# Antibody Fv variants against a Lactobacillaceae DUF2187 domain-containing protein

Target sequence: MAELHVGDVVTAKKFGPFEHDFGGELEKVYENSALVLIDDYNDGDSMTVSEMNRRAVVKNDDITVIKAAPVPEPDPEEETDEDDDKK

Starting Fv: VH: QVQLVQSGAEVKKPGASVKVSCKASGYTSTSGSINWVRQAPRQGLEWMGMIYLNSGRTRYAQKFKDRVTMTRDTSTSTVYMELSSLRSEDTAVYYCARETWTPYGQRMDYWGQGTLVTVSS VL: DIVMTQTPLSLSVTPGQPASISCRSSESLVNSNGNTALYWYLHKPGQPPQLLIYLASNRFSGVPDRFSGSGSGTDFTLKISRVEAEDVGVYYCMQDKYYSLTFGGGTKVEIK

Structure prediction before any mutation:
Amino acid sequence: MAELHVGDVVTAKKFGPFEHDFGGELEKVYENSALVLIDDYNDGDSMTVSEMNRRAVVKNDDITVIKAAPVPEPDPEEETDEDDDKK
Amino acid sequence: QVQLVQSGAEVKKPGASVKVSCKASGYTSTSGSINWVRQAPRQGLEWMGMIYLNSGRTRYAQKFKDRVTMTRDTSTSTVYMELSSLRSEDTAVYYCARETWTPYGQRMDYWGQGTLVTVSS
Amino acid sequence: DIVMTQTPLSLSVTPGQPASISCRSSESLVNSNGNTALYWYLHKPGQPPQLLIYLASNRFSGVPDRFSGSGSGTDFTLKISRVEAEDVGVYYCMQDKYYSLTFGGGTKVEIK
């Protein structure tokens, strides 16, 4: 099972008050769950999303990664540990 | 049936900005995202960025991040892409494309008709 | 960004004959969910790009069965079993493994 990372774009199985699966980006990763910042949801779940402040804690088994978090591109100046504000 | 209708062609001078609209019709869901892709003359396709329809959050290609802004108006089912500090190499046809998520993944299956932006001095 | 390299740059095909287009990615396109984030598009003059193949091998709705995609990891192929006049245009592979989507350089298919 691939490890979850902050910033991964995911889908999550519906649970509790959600009537449909939903999607978003991982804001935090815990040992057995992750906090999803909800970006994509069915209109029928709009009240639930609002009441949960666009966030849901979802168990790892109910999360599917669809796009991995961006990998920072190498910056030759940063690779040399120079005095650059991009660090 | 989803249709994406873009605003008309534009002619701009270097240094100006352009704002292209993309209106969804025949569909009222706010789920998914809109991607912007352009093609310069005799060049390939180039992804510029995307906007989530529900949240309005954006991700931009590194090449454009300092010059592009994407916004949406949920009341009109319209998204906008604004490109500033135009250069002659920004002459291109600009497309919006809807990305839909399926149980098997995601794909860009609906595209607008394209908007020609010409940047000439 | 993931670099996508297409070959050949162009193809001139006798009608009814097969065509094969190669796409190579600079890194594996296999997601943690087991899907392969590779797509094929056809761009005809005067039309928007149209989706042909998603997730490496799945034919999009309405796409004729003469189109097929295959490959895994970093090497991918689009095949057209019998090229027809309506198949002319520029073919692009594309990846969306990460946010930053990238396209191959395109392969122009013409009828000779």

The site combined an acidic patch (Glu25, Asp39, Asp40, Asp43) with a largely nonpolar strand and loop, Val65 to Pro70, interrupted by Lys67. Heavy-chain CDR-H1 and CDR-H2 faced the acids, the light chain followed the strand and loop, and CDR-H3 reached both.

Binder residues are marked H: (heavy) or L: (light), target residues have no prefix, and numbering is sequential along each chain. All complexes were modelled, so both structures and binding outcomes are predictions rather than measurements.

## The CDR-L3 tyrosines

The starting design served as the first reference, meaning the best design so far. The first variant changed L:Tyr98 to Lys and L:Tyr99 to Leu. L:Tyr98 had rested on Ala68 and Ala69, while L:Tyr99 had touched Val9 and Pro70 and hydrogen-bonded to Glu25 and the Gly7 backbone.

Introducing the pair gave a decline in predicted binding. The variant could not be placed reliably on the target, so lost aromatic contact was only a plausible cause, and neither edit could be singled out.

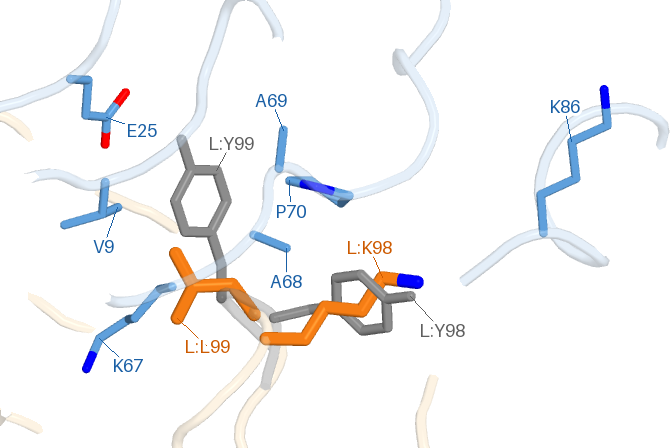
L:Tyr98 to Lys and L:Tyr99 to Leu near Val9, Glu25 and Ala68 to Pro70, with old side chains gray, new ones orange and target residues blue. Here and below, any dashes link polar atoms that lie close in one sampled model; only those that persist from model to model count as bonds in the text.

## The heavy chain at the acidic patch

The next variant changed H:Thr30 to Lys and H:Ser31 to Tyr. The threonine had hydrogen-bonded to Asp43, and the serine had only grazed Asp40 and Tyr41.

Relative to the reference, this was predicted to be an equivalent binder, and it was not kept. H:Lys30 formed a salt bridge with Asp43, while H:Tyr31 lay against Tyr41 and Asn42 and bonded to the Asp43 backbone. The cost of shedding water may have offset these additions.

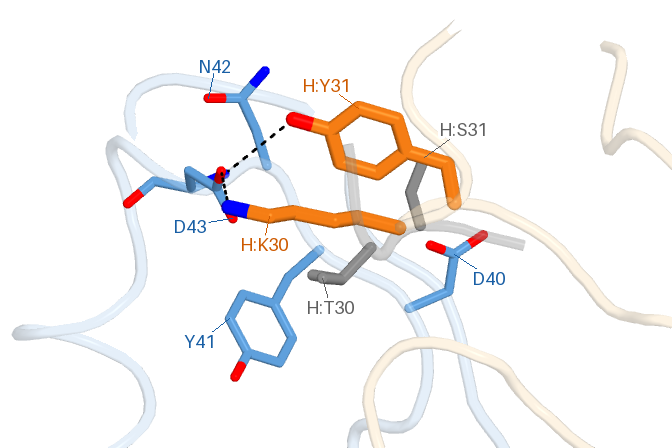
H:Thr30 to Lys and H:Ser31 to Tyr beside Asp40, Tyr41, Asn42 and Asp43.

That lightly engaged serine was then edited alone, H:Ser31 to His. According to the structural model, this decreased binding. The histidine pressed against Asp39, Asp40 and Tyr41, but H:Thr30, H:Gly32 and H:Asn54 lost their hydrogen bonds to the target. It probably made room for itself at its neighbours' expense.

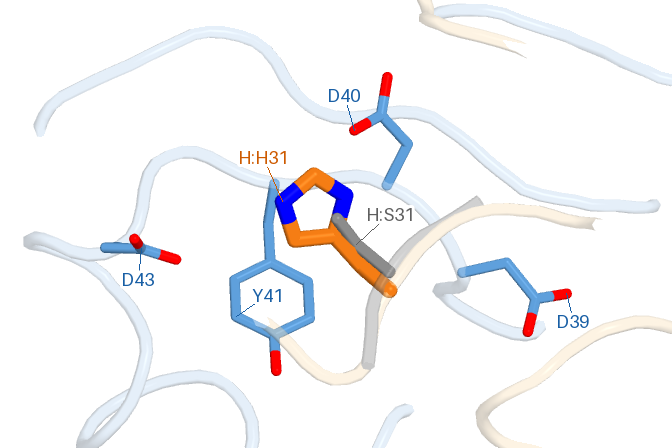
H:Ser31 to His near Asp39, Asp40, Tyr41 and Asp43, with the old binder laid onto the new pose.

H:Arg57 to Gly removed a side chain that had formed salt bridges with Glu25 and Asp39 and leaned on Leu37, though close to the like-charged Arg54. Carrying glycine, the binder formed a far weaker predicted interaction than the reference. No dependable pose emerged, which suggested that the arginine helped anchor CDR-H2 between the two acids.

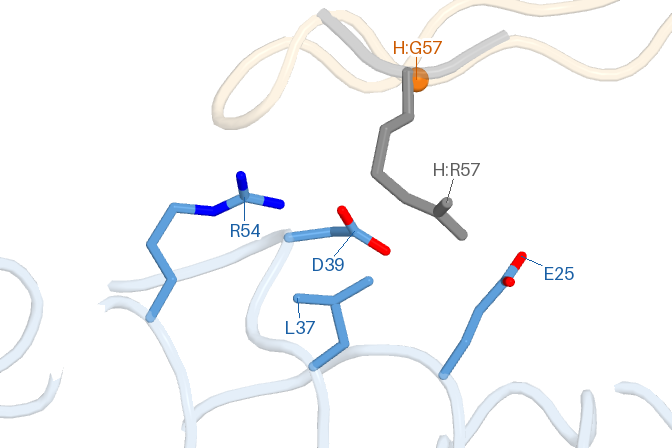
H:Arg57 to Gly, laid onto the earlier pose, with Glu25, Leu37, Asp39 and Arg54.

## The light chain along Ile66 to Ala68

L:Asn31 to Leu replaced a hydrogen-bond partner of the Ile66 backbone. Once leucine was in the sequence, predicted affinity was higher, and this variant became the reference. The leucine settled against Ile66 and Lys67. Covering their aliphatic surfaces was probably worth more than a hydrogen bond that water could also supply.

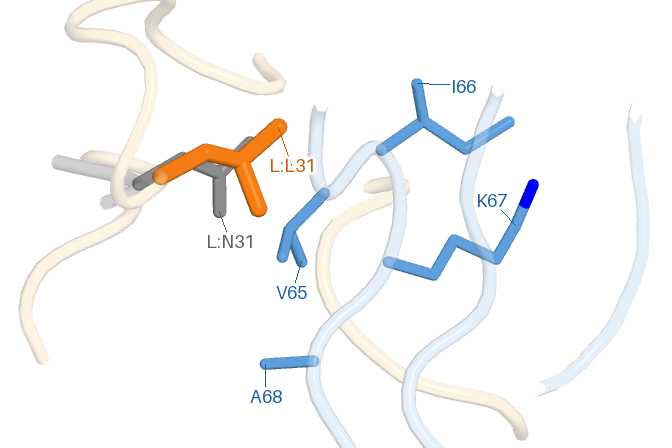
L:Asn31 to Leu alongside Val65, Ile66, Lys67 and Ala68.

Next came L:Lys97 to Phe, at a residue that had touched Ala68 and shared a backbone hydrogen bond with it. From what the model said, the edit likely enhanced binding, and it was carried forward. Phenylalanine made the same contacts, so these did not explain the gain. Removing a positive charge near Lys67 may have helped, as may new contacts of H:Trp101 with Ile66 and L:Tyr99 with Pro70.

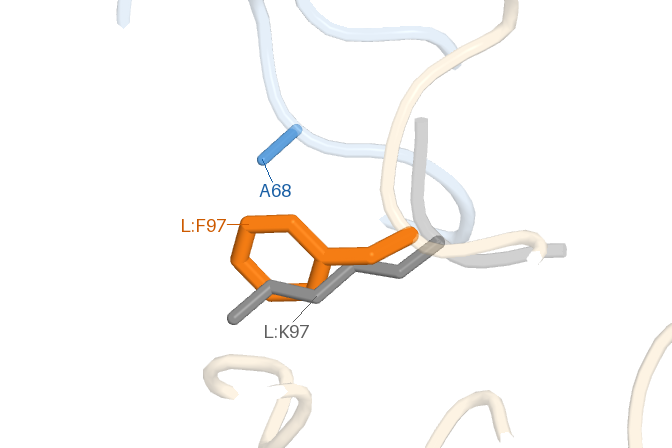
L:Lys97 to Phe next to Ala68.

The same partner of Ala68 was edited again, L:Phe97 to Pro. Introducing proline brought a steep decline in predicted binding. The backbone hydrogen bond survived, but packing against Ala68 disappeared, L:Tyr98 came off Ala69 and Pro70, and L:Leu31 came off Lys67. Proline's constrained backbone probably reshaped the loop.

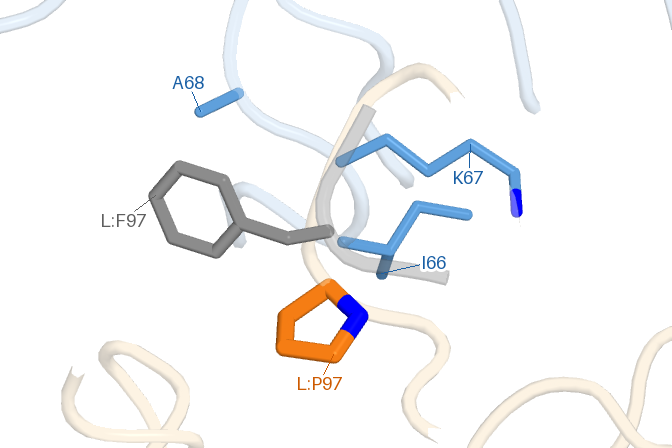
L:Phe97 to Pro with Ile66, Lys67 and Ala68.

## Around Asp39 and Lys67

H:Tyr52 to Ile replaced a ring that had lain against Asp39 and hydrogen-bonded to Glu25. Relative to the reference, this made a poorer binder in the model. Isoleucine still reached Asp39 but lost the bond to Glu25, and a branched, purely nonpolar group probably suited this acidic surface less well.

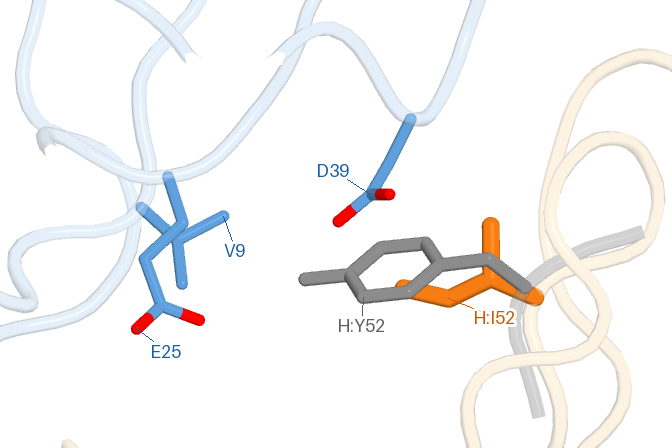
H:Tyr52 to Ile among Val9, Glu25 and Asp39.

Back in CDR-L3, L:Phe97 to Met exchanged the ring on Ala68 for a flexible chain. According to the model, binding was essentially unaffected, and phenylalanine stayed. Methionine kept the backbone bond without packing against Ala68, suggesting that neither that packing nor an aromatic ring was essential.

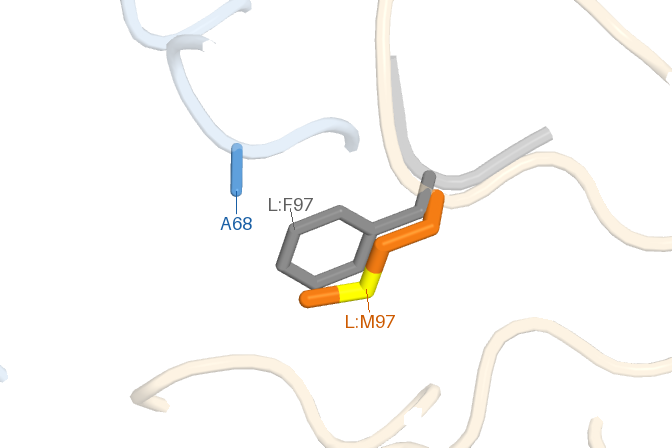
L:Phe97 to Met next to Ala68.

Another variant combined L:Tyr98 to His with L:Ser100 to Pro. The tyrosine had covered Ala68, Ala69 and Pro70, whereas the serine had made no consistent target contact.

Carrying both, the binder formed a stronger predicted interaction and became the reference. L:His98 touched only Pro70, L:Pro100 made no lasting contact, and L:Tyr99 shifted from Pro70 to Lys67. Proline might have steadied a useful loop shape here, but the two edits' contributions could not be separated.

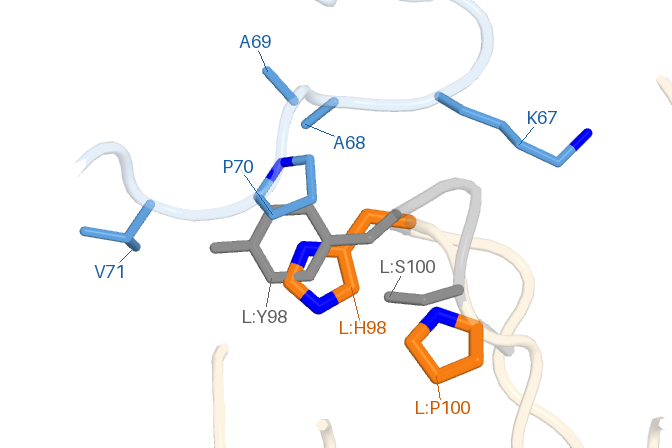
L:Tyr98 to His and L:Ser100 to Pro beside the stretch from Lys67 to Val71.

H:Tyr52 to Arg put a positive charge where the ring now rested on Asp39 and Asp40. Once arginine was in place, predicted affinity was much lower. It gained a salt bridge with Asp39 but left Asp40, and H:Ser55 no longer packed against Asp39. With H:Arg57 and H:Arg59 already nearby, another arginine may have crowded the loop with positive charge.

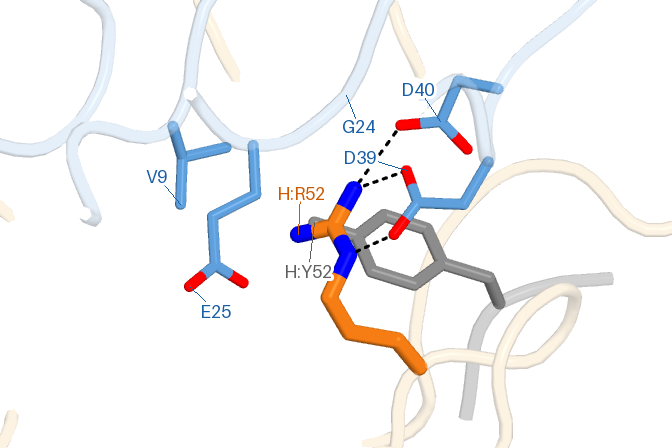
H:Tyr52 to Arg near Glu25, Asp39 and Asp40.

L:Leu31 to Val shortened the side chain covering Ile66 and Lys67. From what the model said, this likely had little effect on binding, and leucine was retained. Valine touched Val65 and Ile66, consistent with a nonpolar surface that accepted either aliphatic shape.

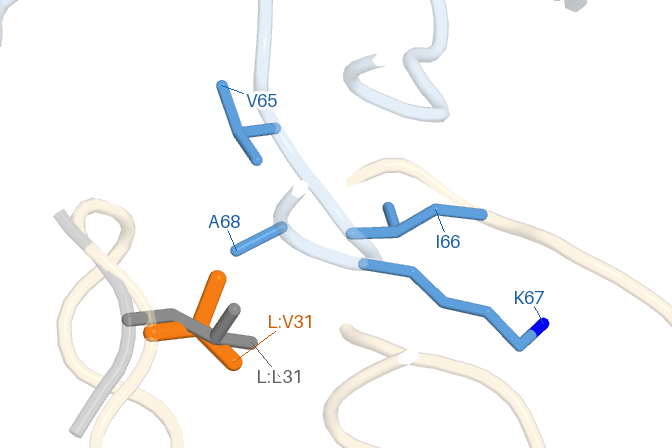
L:Leu31 to Val alongside Val65, Ile66 and Lys67.

H:Tyr52 to Arg was then paired with L:Asp96 to Trp. The tyrosine had contacted Asp39 and Asp40, and the aspartate had formed a salt bridge with Lys67.

Introducing both gave a large drop in predicted binding, with no trustworthy pose. Tryptophan could not replace the salt bridge, but the arginine alone had already been very costly, so the effect at L:96 remained unresolved.

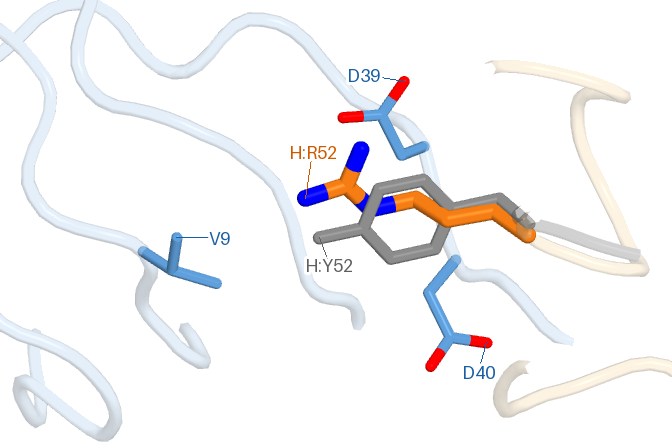
H:Tyr52 to Arg, with the variant laid onto the earlier pose, near Val9, Asp39 and Asp40.

L:Tyr99 to Leu, this time alone, replaced the ring lying against Lys67. Relative to the reference, it was predicted to be a far poorer binder. Leucine also touched Lys67, so the contacts did not account for the loss. Tyrosine's flat face or hydroxyl may have supplied something leucine lacked.

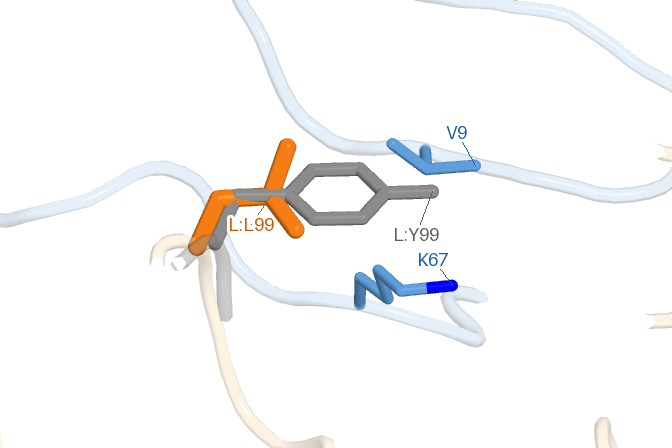
L:Tyr99 to Leu with Val9 and Lys67.

H:Thr30 to Ser and H:Ser55 to Gly trimmed residues that had touched and hydrogen-bonded to Asp43 and Asp39, respectively. According to the model, the pair left binding about the same, and the reference stood. H:Ser30 still bonded to Asp43, and H:Gly55 kept the backbone bond to Asp39, which apparently sufficed.

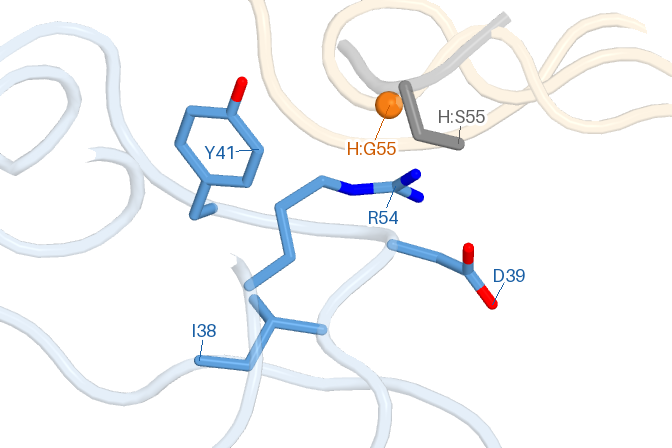
H:Ser55 to Gly near Ile38, Asp39, Tyr41 and Arg54.

H:Tyr52 to Gly removed the ring over Asp39 and Asp40 altogether. Carrying this edit, the binder formed a weaker predicted interaction than the reference. Glycine made no persistent contact, probably leaving a gap that the ring had filled.

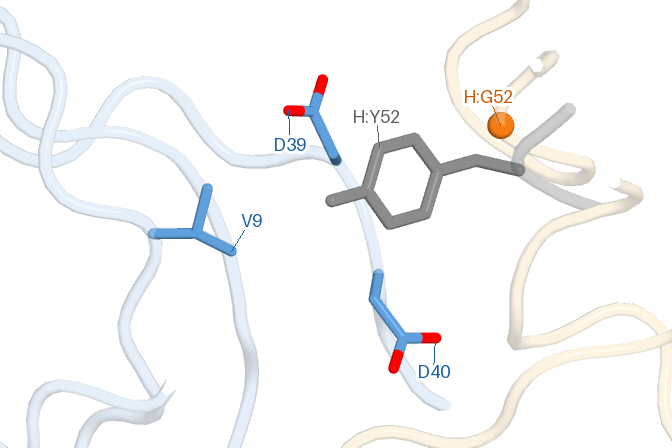
H:Tyr52 to Gly with Val9, Asp39 and Asp40.

## The interface as a whole

The best design carried L:Asn31 to Leu, L:Lys97 to Phe, L:Tyr98 to His and L:Ser100 to Pro. It was predicted to bind far better than the start, with a confidently modelled interface.

Final Fv: VH: QVQLVQSGAEVKKPGASVKVSCKASGYTSTSGSINWVRQAPRQGLEWMGMIYLNSGRTRYAQKFKDRVTMTRDTSTSTVYMELSSLRSEDTAVYYCARETWTPYGQRMDYWGQGTLVTVSS VL: DIVMTQTPLSLSVTPGQPASISCRSSESLVLSNGNTALYWYLHKPGQPPQLLIYLASNRFSGVPDRFSGSGSGTDFTLKISRVEAEDVGVYYCMQDFHYPLTFGGGTKVEIK

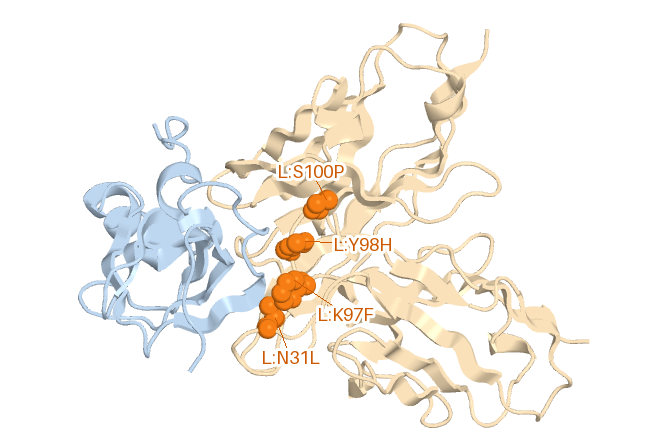
The final complex, with the target pale blue, the binder pale orange and side chains that differ from the start as orange spheres.

At the acidic patch, the predictions favored H:Arg57 bridging Glu25 and Asp39, and tyrosine at H:52 over isoleucine, glycine or especially arginine. H:30 and H:55 tolerated smaller residues, whereas histidine at H:31 was unfavorable. H:Arg59 and H:Glu99 paired with Glu25 and Lys67, and H:Trp101 covered Thr11 and Phe22, although none of these was varied.

Along the strand and loop, the predictions favored leucine or valine at L:31, phenylalanine or methionine at L:97, tyrosine at L:99, and L:His98 together with L:Pro100. They argued against proline at L:97, leucine at L:99, and adding positive charge simply because the target surface was acidic.